Target, Ferredoxin-2: MTYVVTDNCIACKYTDCVEVCPVDCFYEGENTLVIHPDECIDCGVCEPECPADAIRPDTEPGMEDWVEFNRTYASQWPVITIKKDPMPDHKKYDGETGKREKYFSPNPGTGD

Starting nanobody, numbered sequentially along the chain: EVQLVESGGGLVQAGGSLRLFCAASGFTFINILAAWLRQAPGKRREWVALILLDGSLLYADSVKDRFTISRDNAKNTVSLQMNSLKPEDTAIYFCARKSPGRGSLWGQGTQVTVSS

A model of the two together, with the target as the first chain:
């Protein structure tokens, strides 16, 4: 069981969540974050920290595709352990739906 | 140098008690998230107990009402009181902390073995 980062993070990347993860299992893309599903300890303390409500438990219905999305990029992107500034235009994209198909970048972020 | 050192592990009979200690050097446990984690052979690492930034305590369902996490700021330690121990509690127990603006830090772990 794991938590996963979902659509609401894309183009916002608030990163508040990384500050509370005791196992540092967040990985940084160019415009979103992912959780490594095999490193996550399922404690859930990151979920309330996200201003965009982007972090969900994998037990929520319909999360199977998001689990694989997180796994795919967690193996490719650098670890992020320290909060950064959000994306420059985060206010424009906060709350928009369907961002994975519109805006998602597969490119890695800079990480720590 | 910043480090965490766990102690207090050992062999105990089912139903018994142990108290684990986590000593910090190079930082204090004030205004940080502190955690006890454990990993049994062949199993995923799992959370046991947390002290959140606001001081709230959380416990995994499997240990609730049996384990108590606490912090002693004067001694700069975090401890885990483990009562009513079961063979399923057998694991290496790790202390961890997460500070704002820093990565997580782990101890080397202490072995707890609960015999039936």
């Amino acid at each position: 069981m794991t938590y996963v980062v979902t659509d609401n993070c894309i183009a916002c990347k608030y990163t508040d969540c990384v500050e509370v993860c005791p196992v540092d299992c967040f990985y940084e893309g160019e415009n979103t974050l992912v959780i490594h599903p095999d490193e996550c300890i399922d404690c859930g303390v990151c979920e309330p920290e996200c201003p965009a409500d982007a972090i969900r438990p994998d037990t929520e219905p319909g999360m199977e595709d998001w689990v694989e999305f997180n796994r795919t990029y967690a193996s490719q992107w650098p670890v992020i352990t320290i909060k950064k500034d959000p994306m420059p235009d985060h206010k424009k994209y906060d709350g928009e739906t369907g961002k994975r198909e519109k805006y998602f970048s597969p490119n890695p972020g800079t990480g720590d | 140098e910043v480090q965490l050192v766990e102690s207090g592990g050992g062999l105990v009979q089912a139903g018994g008690s142990l108290r684990l200690f986590c000593a910090a050097s190079g930082f204090t446990f004030i205004n940080i998230l502190a955690a006890w984690l454990r990993q049994a052979p062949g199993k995923r690492r799992e959370w046991v107990a947390l002290i959140l930034l606001d001081g709230s305590l959380l416990y995994a369902d499997s240990v609730k009402d049996r384990f108590t996490i606490s912090r002693d700021n004067a001694k700069n330690t975090v401890s885990l009181q483990m009562n009513s121990l079961k063979p399923e509690d057998t694991a290496i127990y790790f202390c961890a902390r997460k500070s704002p603006g820093r990565g997580s830090l782990w101890g080397q772990g202490t072995q707890v073995t609960v015999s039936s």

All structures and binding effects described here were computed, not measured.

With L53->P + S104->M, the binder's predicted hold on the target loosened sharply. Binder L53 in CDR2 had only grazed target V20, but S104 in CDR3 had lain against target P22 and hydrogen-bonded to its backbone and to D24. The variant had no reliable placement. Losing the hydroxyl or kinking CDR2 could each explain that.

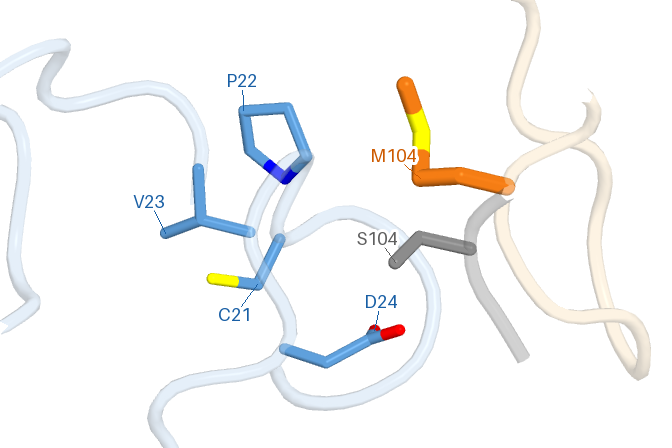
S104->M near target C21, P22, V23 and D24, with the old side chain gray, the new one orange and target residues blue. Dashes in these pictures mark polar contacts in a single prediction; the text goes by what most predictions agree on, which may be fewer bonds.

The modeled complex suggested that S56->T left binding about the same. Neither residue made a lasting target contact from this CDR2 position, and the starting design remained the incumbent.

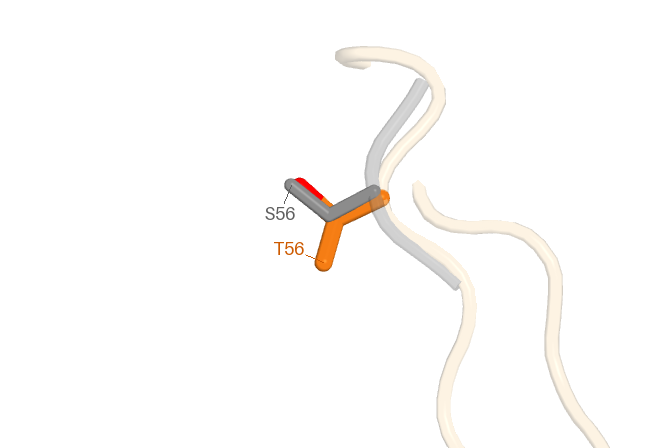
S56->T, with no target residue close enough to draw.

The L33->D + L52->V variant was predicted to be a much weaker binder than the incumbent. Binder L33 in CDR1 had covered target V20 and P22, and L52 in CDR2 had met V45. No dependable complex emerged. A charge on that nonpolar patch was probably costly, though the shorter valine may also have contributed.

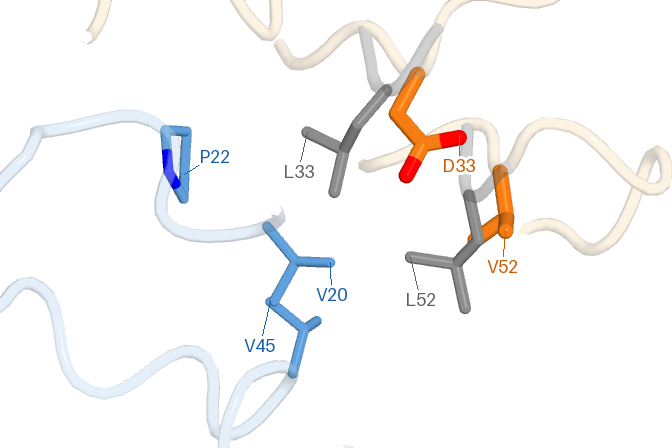
L33->D + L52->V, overlaid on the earlier pose, with target V20, P22 and V45.

Under G103->P + S104->G, predicted affinity went up, and this variant became the incumbent. Binder P103 only brushed target D24 and T81, as the glycine had. G104 gave up the serine's contacts with P22 and its side-chain bond to D24, but kept the backbone hydrogen bond to D24. Contacts did not explain the gain, which may have come from a better-shaped CDR3.

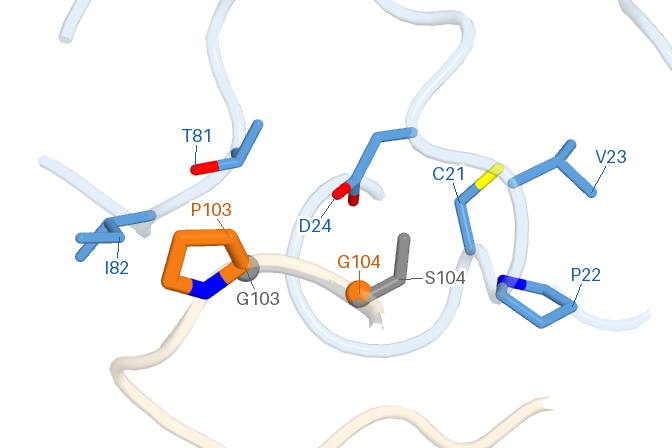
G103->P + S104->G beside target P22, D24, T81 and I82.

With L50->G + A96->S, the modeled grip became far looser. Binder L50 in CDR2 had lightly touched target C43 and V45, and A96, at the base of CDR3, had just reached P22. The variant could not be placed with confidence. Both substitutions reduced nonpolar surface, which may have mattered even at such light contacts.

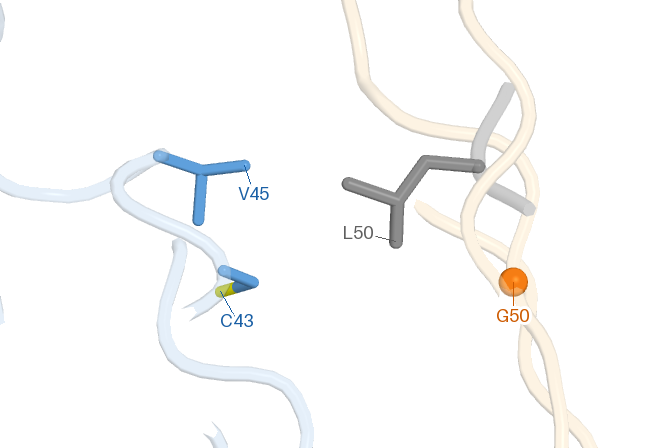
L50->G near target C43 and V45.

Modeling indicated that P103->G greatly weakened binding relative to the incumbent. The proline had made only glancing contact with target D24 and T81, yet without it no credible complex formed. This isolated the value of P103 next to G104: its ring probably restrained a loop that consecutive glycines left too flexible.

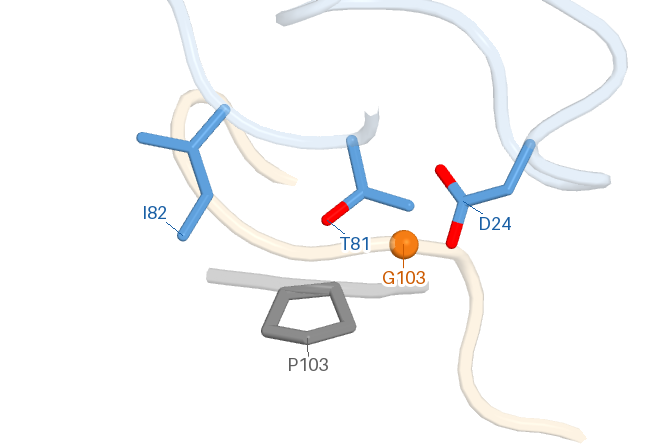
P103->G, overlaid on the earlier pose, with target D24, T81 and I82.

The A35->P variant came out as a far weaker predicted binder. Binder A35, at the end of CDR1, had sat at the edge of target P22, and the variant found no settled position. Proline lacks a backbone NH and may have disturbed the strand supporting this face of the nanobody.

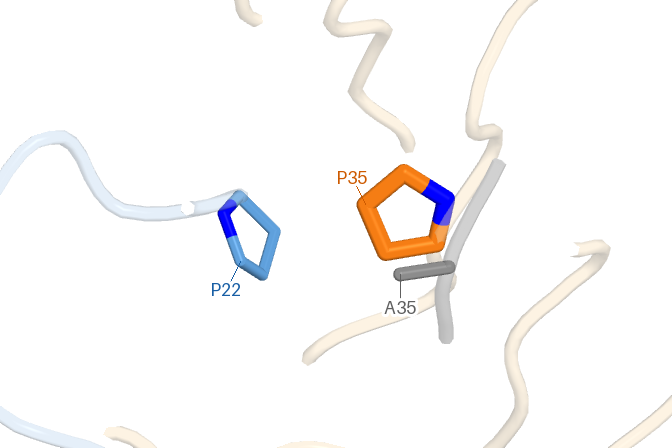
A35->P next to target P22.

Under P100->H + G101->K, expected affinity fell steeply. In the binder's CDR3, P100 had skimmed target E19 and G101 had hydrogen-bonded to it through the backbone. The complex became uncertain despite a positive charge near that glutamate, perhaps because the loop needed proline or glycine to hold its shape.

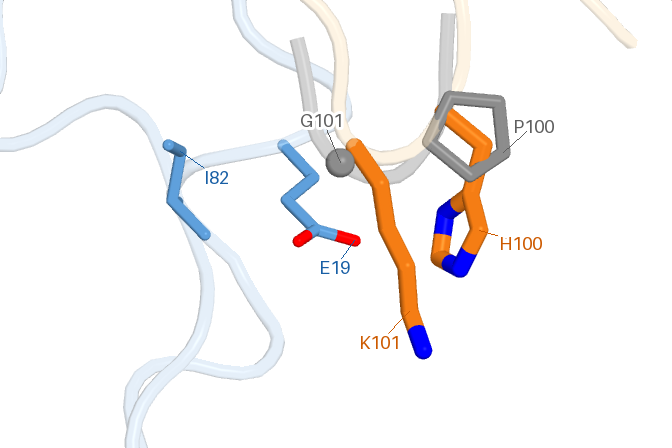
P100->H + G101->K near target E19 and I82.

With K98->M + G104->N, the computed hold slackened drastically. Binder K98 in CDR3 had stretched along target E19, V20 and C21, forming a salt bridge with D24 and a hydrogen bond to the T81 backbone. Methionine could supply neither bond, while asparagine added bulk where G104 had bonded to D24. No trustworthy pose resulted, and the two effects could not be separated.

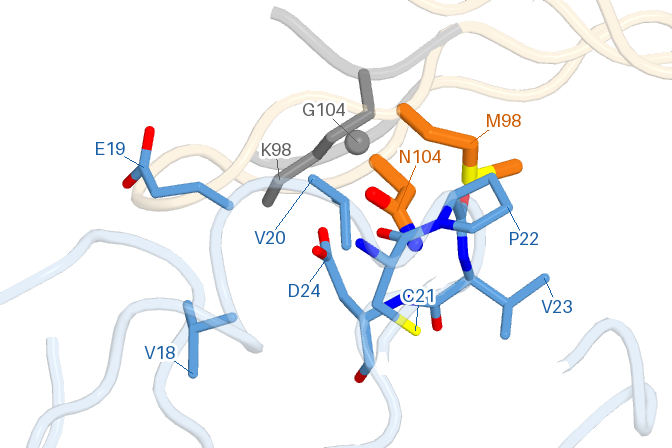
K98->M + G104->N, overlaid on the earlier pose, with target V18 through D24.

The model suggested that G101->V loosened binding severely. The glycine's backbone hydrogen bond to target E19 disappeared, valine only grazed I82, and binder L33 lost its contact with target P22. A branched side chain probably prevented the turn that glycine allowed.

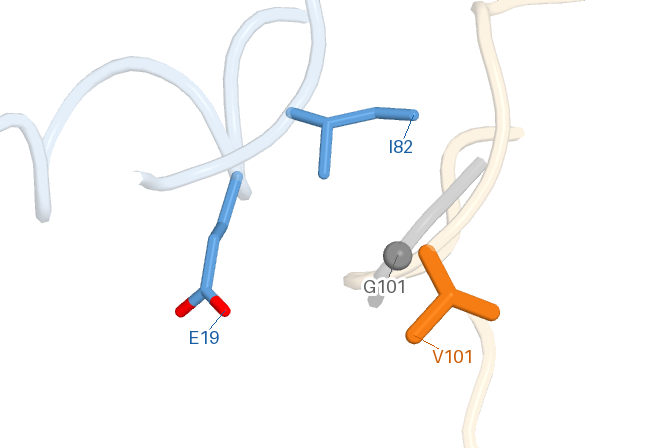
G101->V with target E19 and I82.

The L53->Y variant was predicted to be the stronger binder and replaced the incumbent. Binder L53 had no steady contact by this stage, whereas tyrosine rested against target V20 and hydrogen-bonded to the E19 backbone. Binder A35 and L50 also settled against target P22 and C43, respectively. The long ring with its polar tip seemed to suit a spot offering both nonpolar surface and exposed backbone.

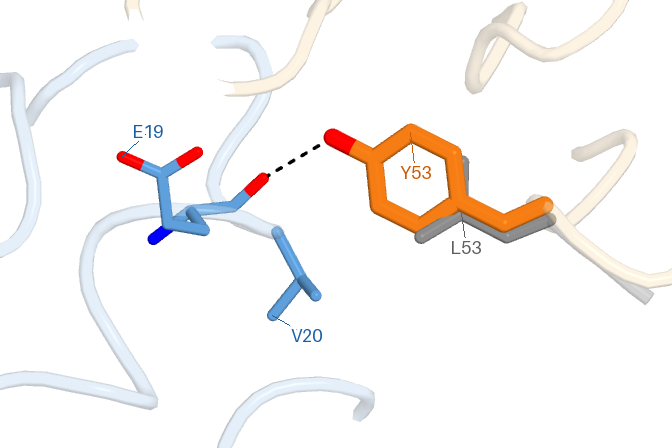
L53->Y beside target E19 and V20.

Under S99->V + P103->L, predicted affinity dropped a long way. Binder S99 in CDR3 had been marginally in contact with target E19, and P103 had by now come to rest on T81. The variant's placement was unreliable. Losing the proline's restraint would fit the earlier P103->G result, although valine may have added strain of its own.

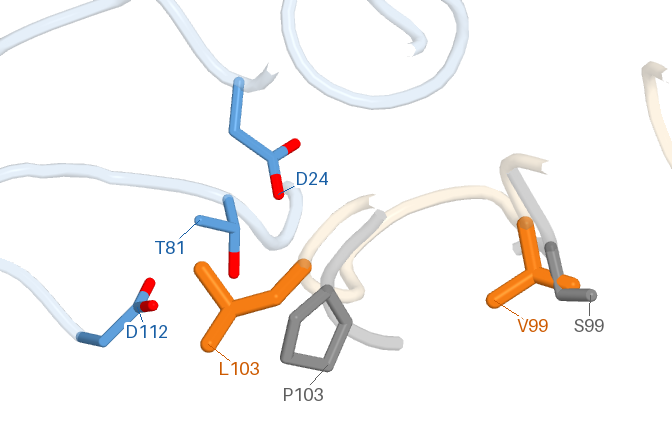
S99->V + P103->L, overlaid on the earlier pose, with target D24, T81 and D112.

With L33->E + K98->R, the binder's modeled hold weakened greatly, and no convincing complex remained. Glutamate put a charge where binder L33 had covered target V20 and P22. Arginine kept the charge of K98, but its broader tip may not have fitted the lysine's site by target D24 and T81. Either could have been responsible.

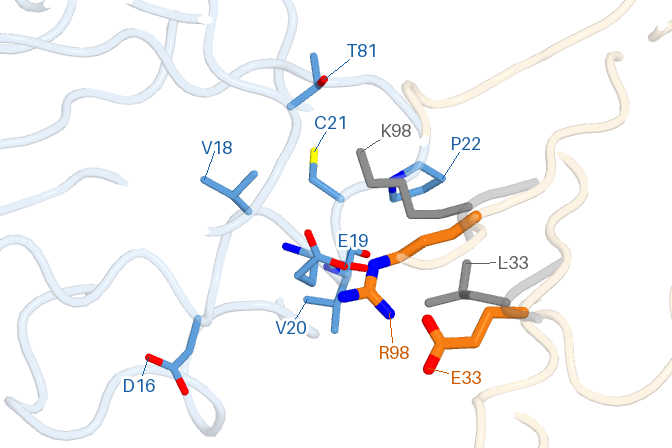
L33->E + K98->R, overlaid on the earlier pose, with target E19, V20, C21, P22 and T81.

The prediction for L33->E + Y53->F was much looser binding than the incumbent's. Phenylalanine kept the ring that had met target V20 but lacked the hydroxyl for bonding to E19, and no firm pose was found. Every variant with an acid at binder position 33 had fared badly, so the hydroxyl's own worth stayed unclear.

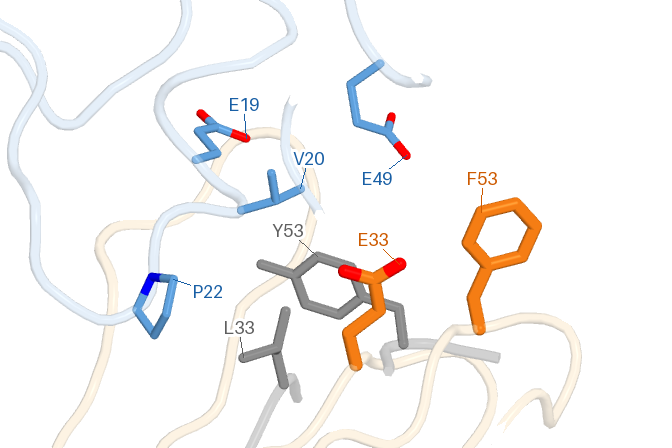
L33->E + Y53->F near target E19, V20, P22 and E49.

The Y53->A + G104->N variant was expected to bind far more weakly. Alanine removed the tyrosine's reach to target E19 and V20, while asparagine may have crowded the binder's backbone approach to D24. The model gave no dependable arrangement, and neither substitution could be singled out.

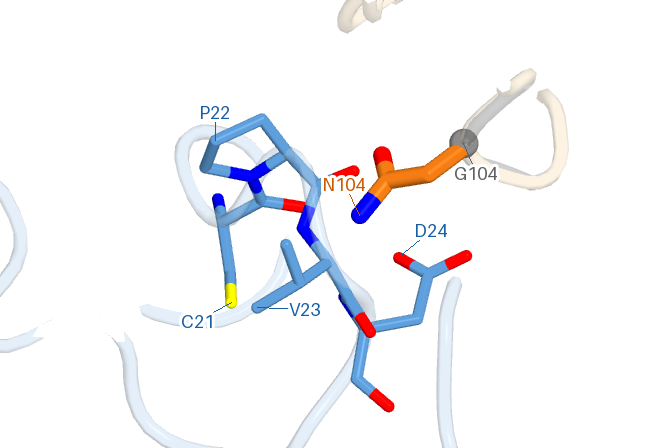
G104->N, overlaid on the earlier pose, with target C21, P22, V23 and D24.

Under I32->D + S56->T, computed affinity rose, giving a new incumbent. Neither binder position held a steady target contact before or after, and binder K98 lost its contact with target C21, so the interface did not account for the gain. S56->T alone had been about neutral, which pointed tentatively to I32->D in CDR1, though that comparison came from an earlier background.

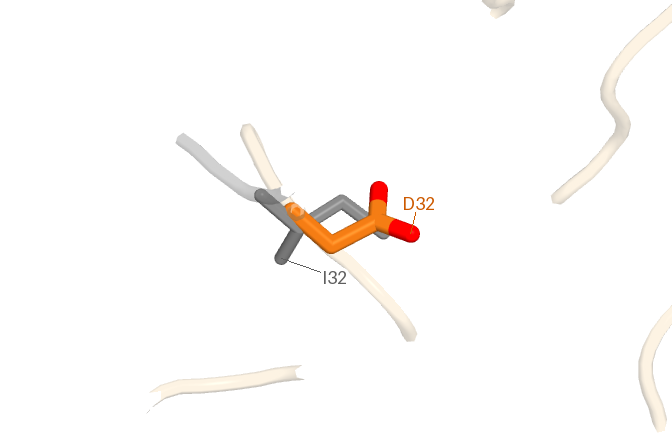
I32->D, with no target residue near enough to show.

With G104->Q, the predicted hold loosened considerably. Glutamine kept the backbone hydrogen bond to target D24 and also leaned against that residue, while binder L50 reached target P22. However, binder A35 came away from P22, and in the framework R44 lost its bond to the target M1 backbone and R45 its contact with I41. The extra bulk apparently shifted the binder, costing more than it gained locally.

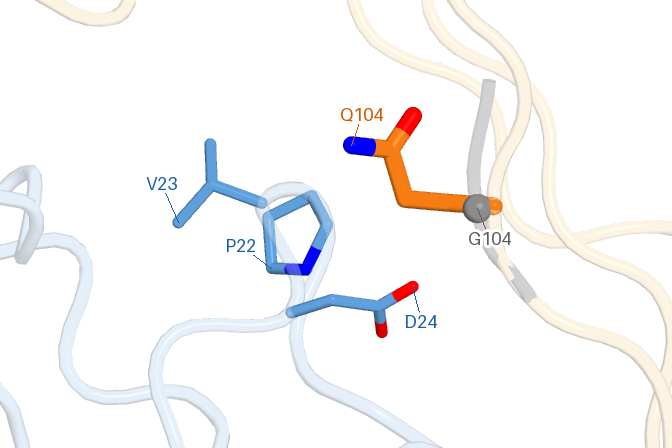
G104->Q against target P22, V23 and D24.

The best design carried I32->D + L53->Y + S56->T + G103->P + S104->G. It had a confidently modeled interface and was predicted to bind far better than the start.

Final sequence: EVQLVESGGGLVQAGGSLRLFCAASGFTFINDLAAWLRQAPGKRREWVALILYDGTLLYADSVKDRFTISRDNAKNTVSLQMNSLKPEDTAIYFCARKSPGRPGLWGQGTQVTVSS

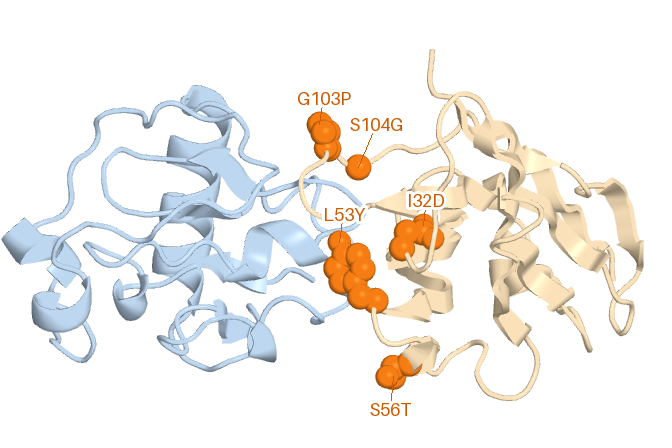
The final complex, with the target pale blue, the binder pale orange and side chains that differ from the start as orange spheres.

Overall, the predictions favored nonpolar cover for target V20 and P22, supplied by binder L33, A35 and A96, together with a tyrosine at 53 that also bonded to the E19 backbone. They favored a CDR3 with lysine at 98 to pair with target D24 and the T81 backbone, glycines at 101 and 104 for backbone bonds to E19 and D24, and proline at 103 against T81. The cases for L33, A96 and K98 rested on contacts and paired substitutions only.

Binder L50 and L52 provided nonpolar contact with target C43 and V45. Framework residues, never varied, completed the modeled interface: R44 bonded to the backbone of target M1, P37 and C40, R45 to that of E39, and W47 to that of D42. R45, W47 and W106 also covered the nonpolar surface formed by target V23, I41 and C43.

The predictions argued against proline at binder position 35, larger residues at 101, long side chains at 104 and replacing P103 beside G104. Less directly, they disfavored acids at 33 and stripping nonpolar surface from 50 and 96. The places where polar substitutions were accommodated, 32 and 56, lay outside the steady contacts.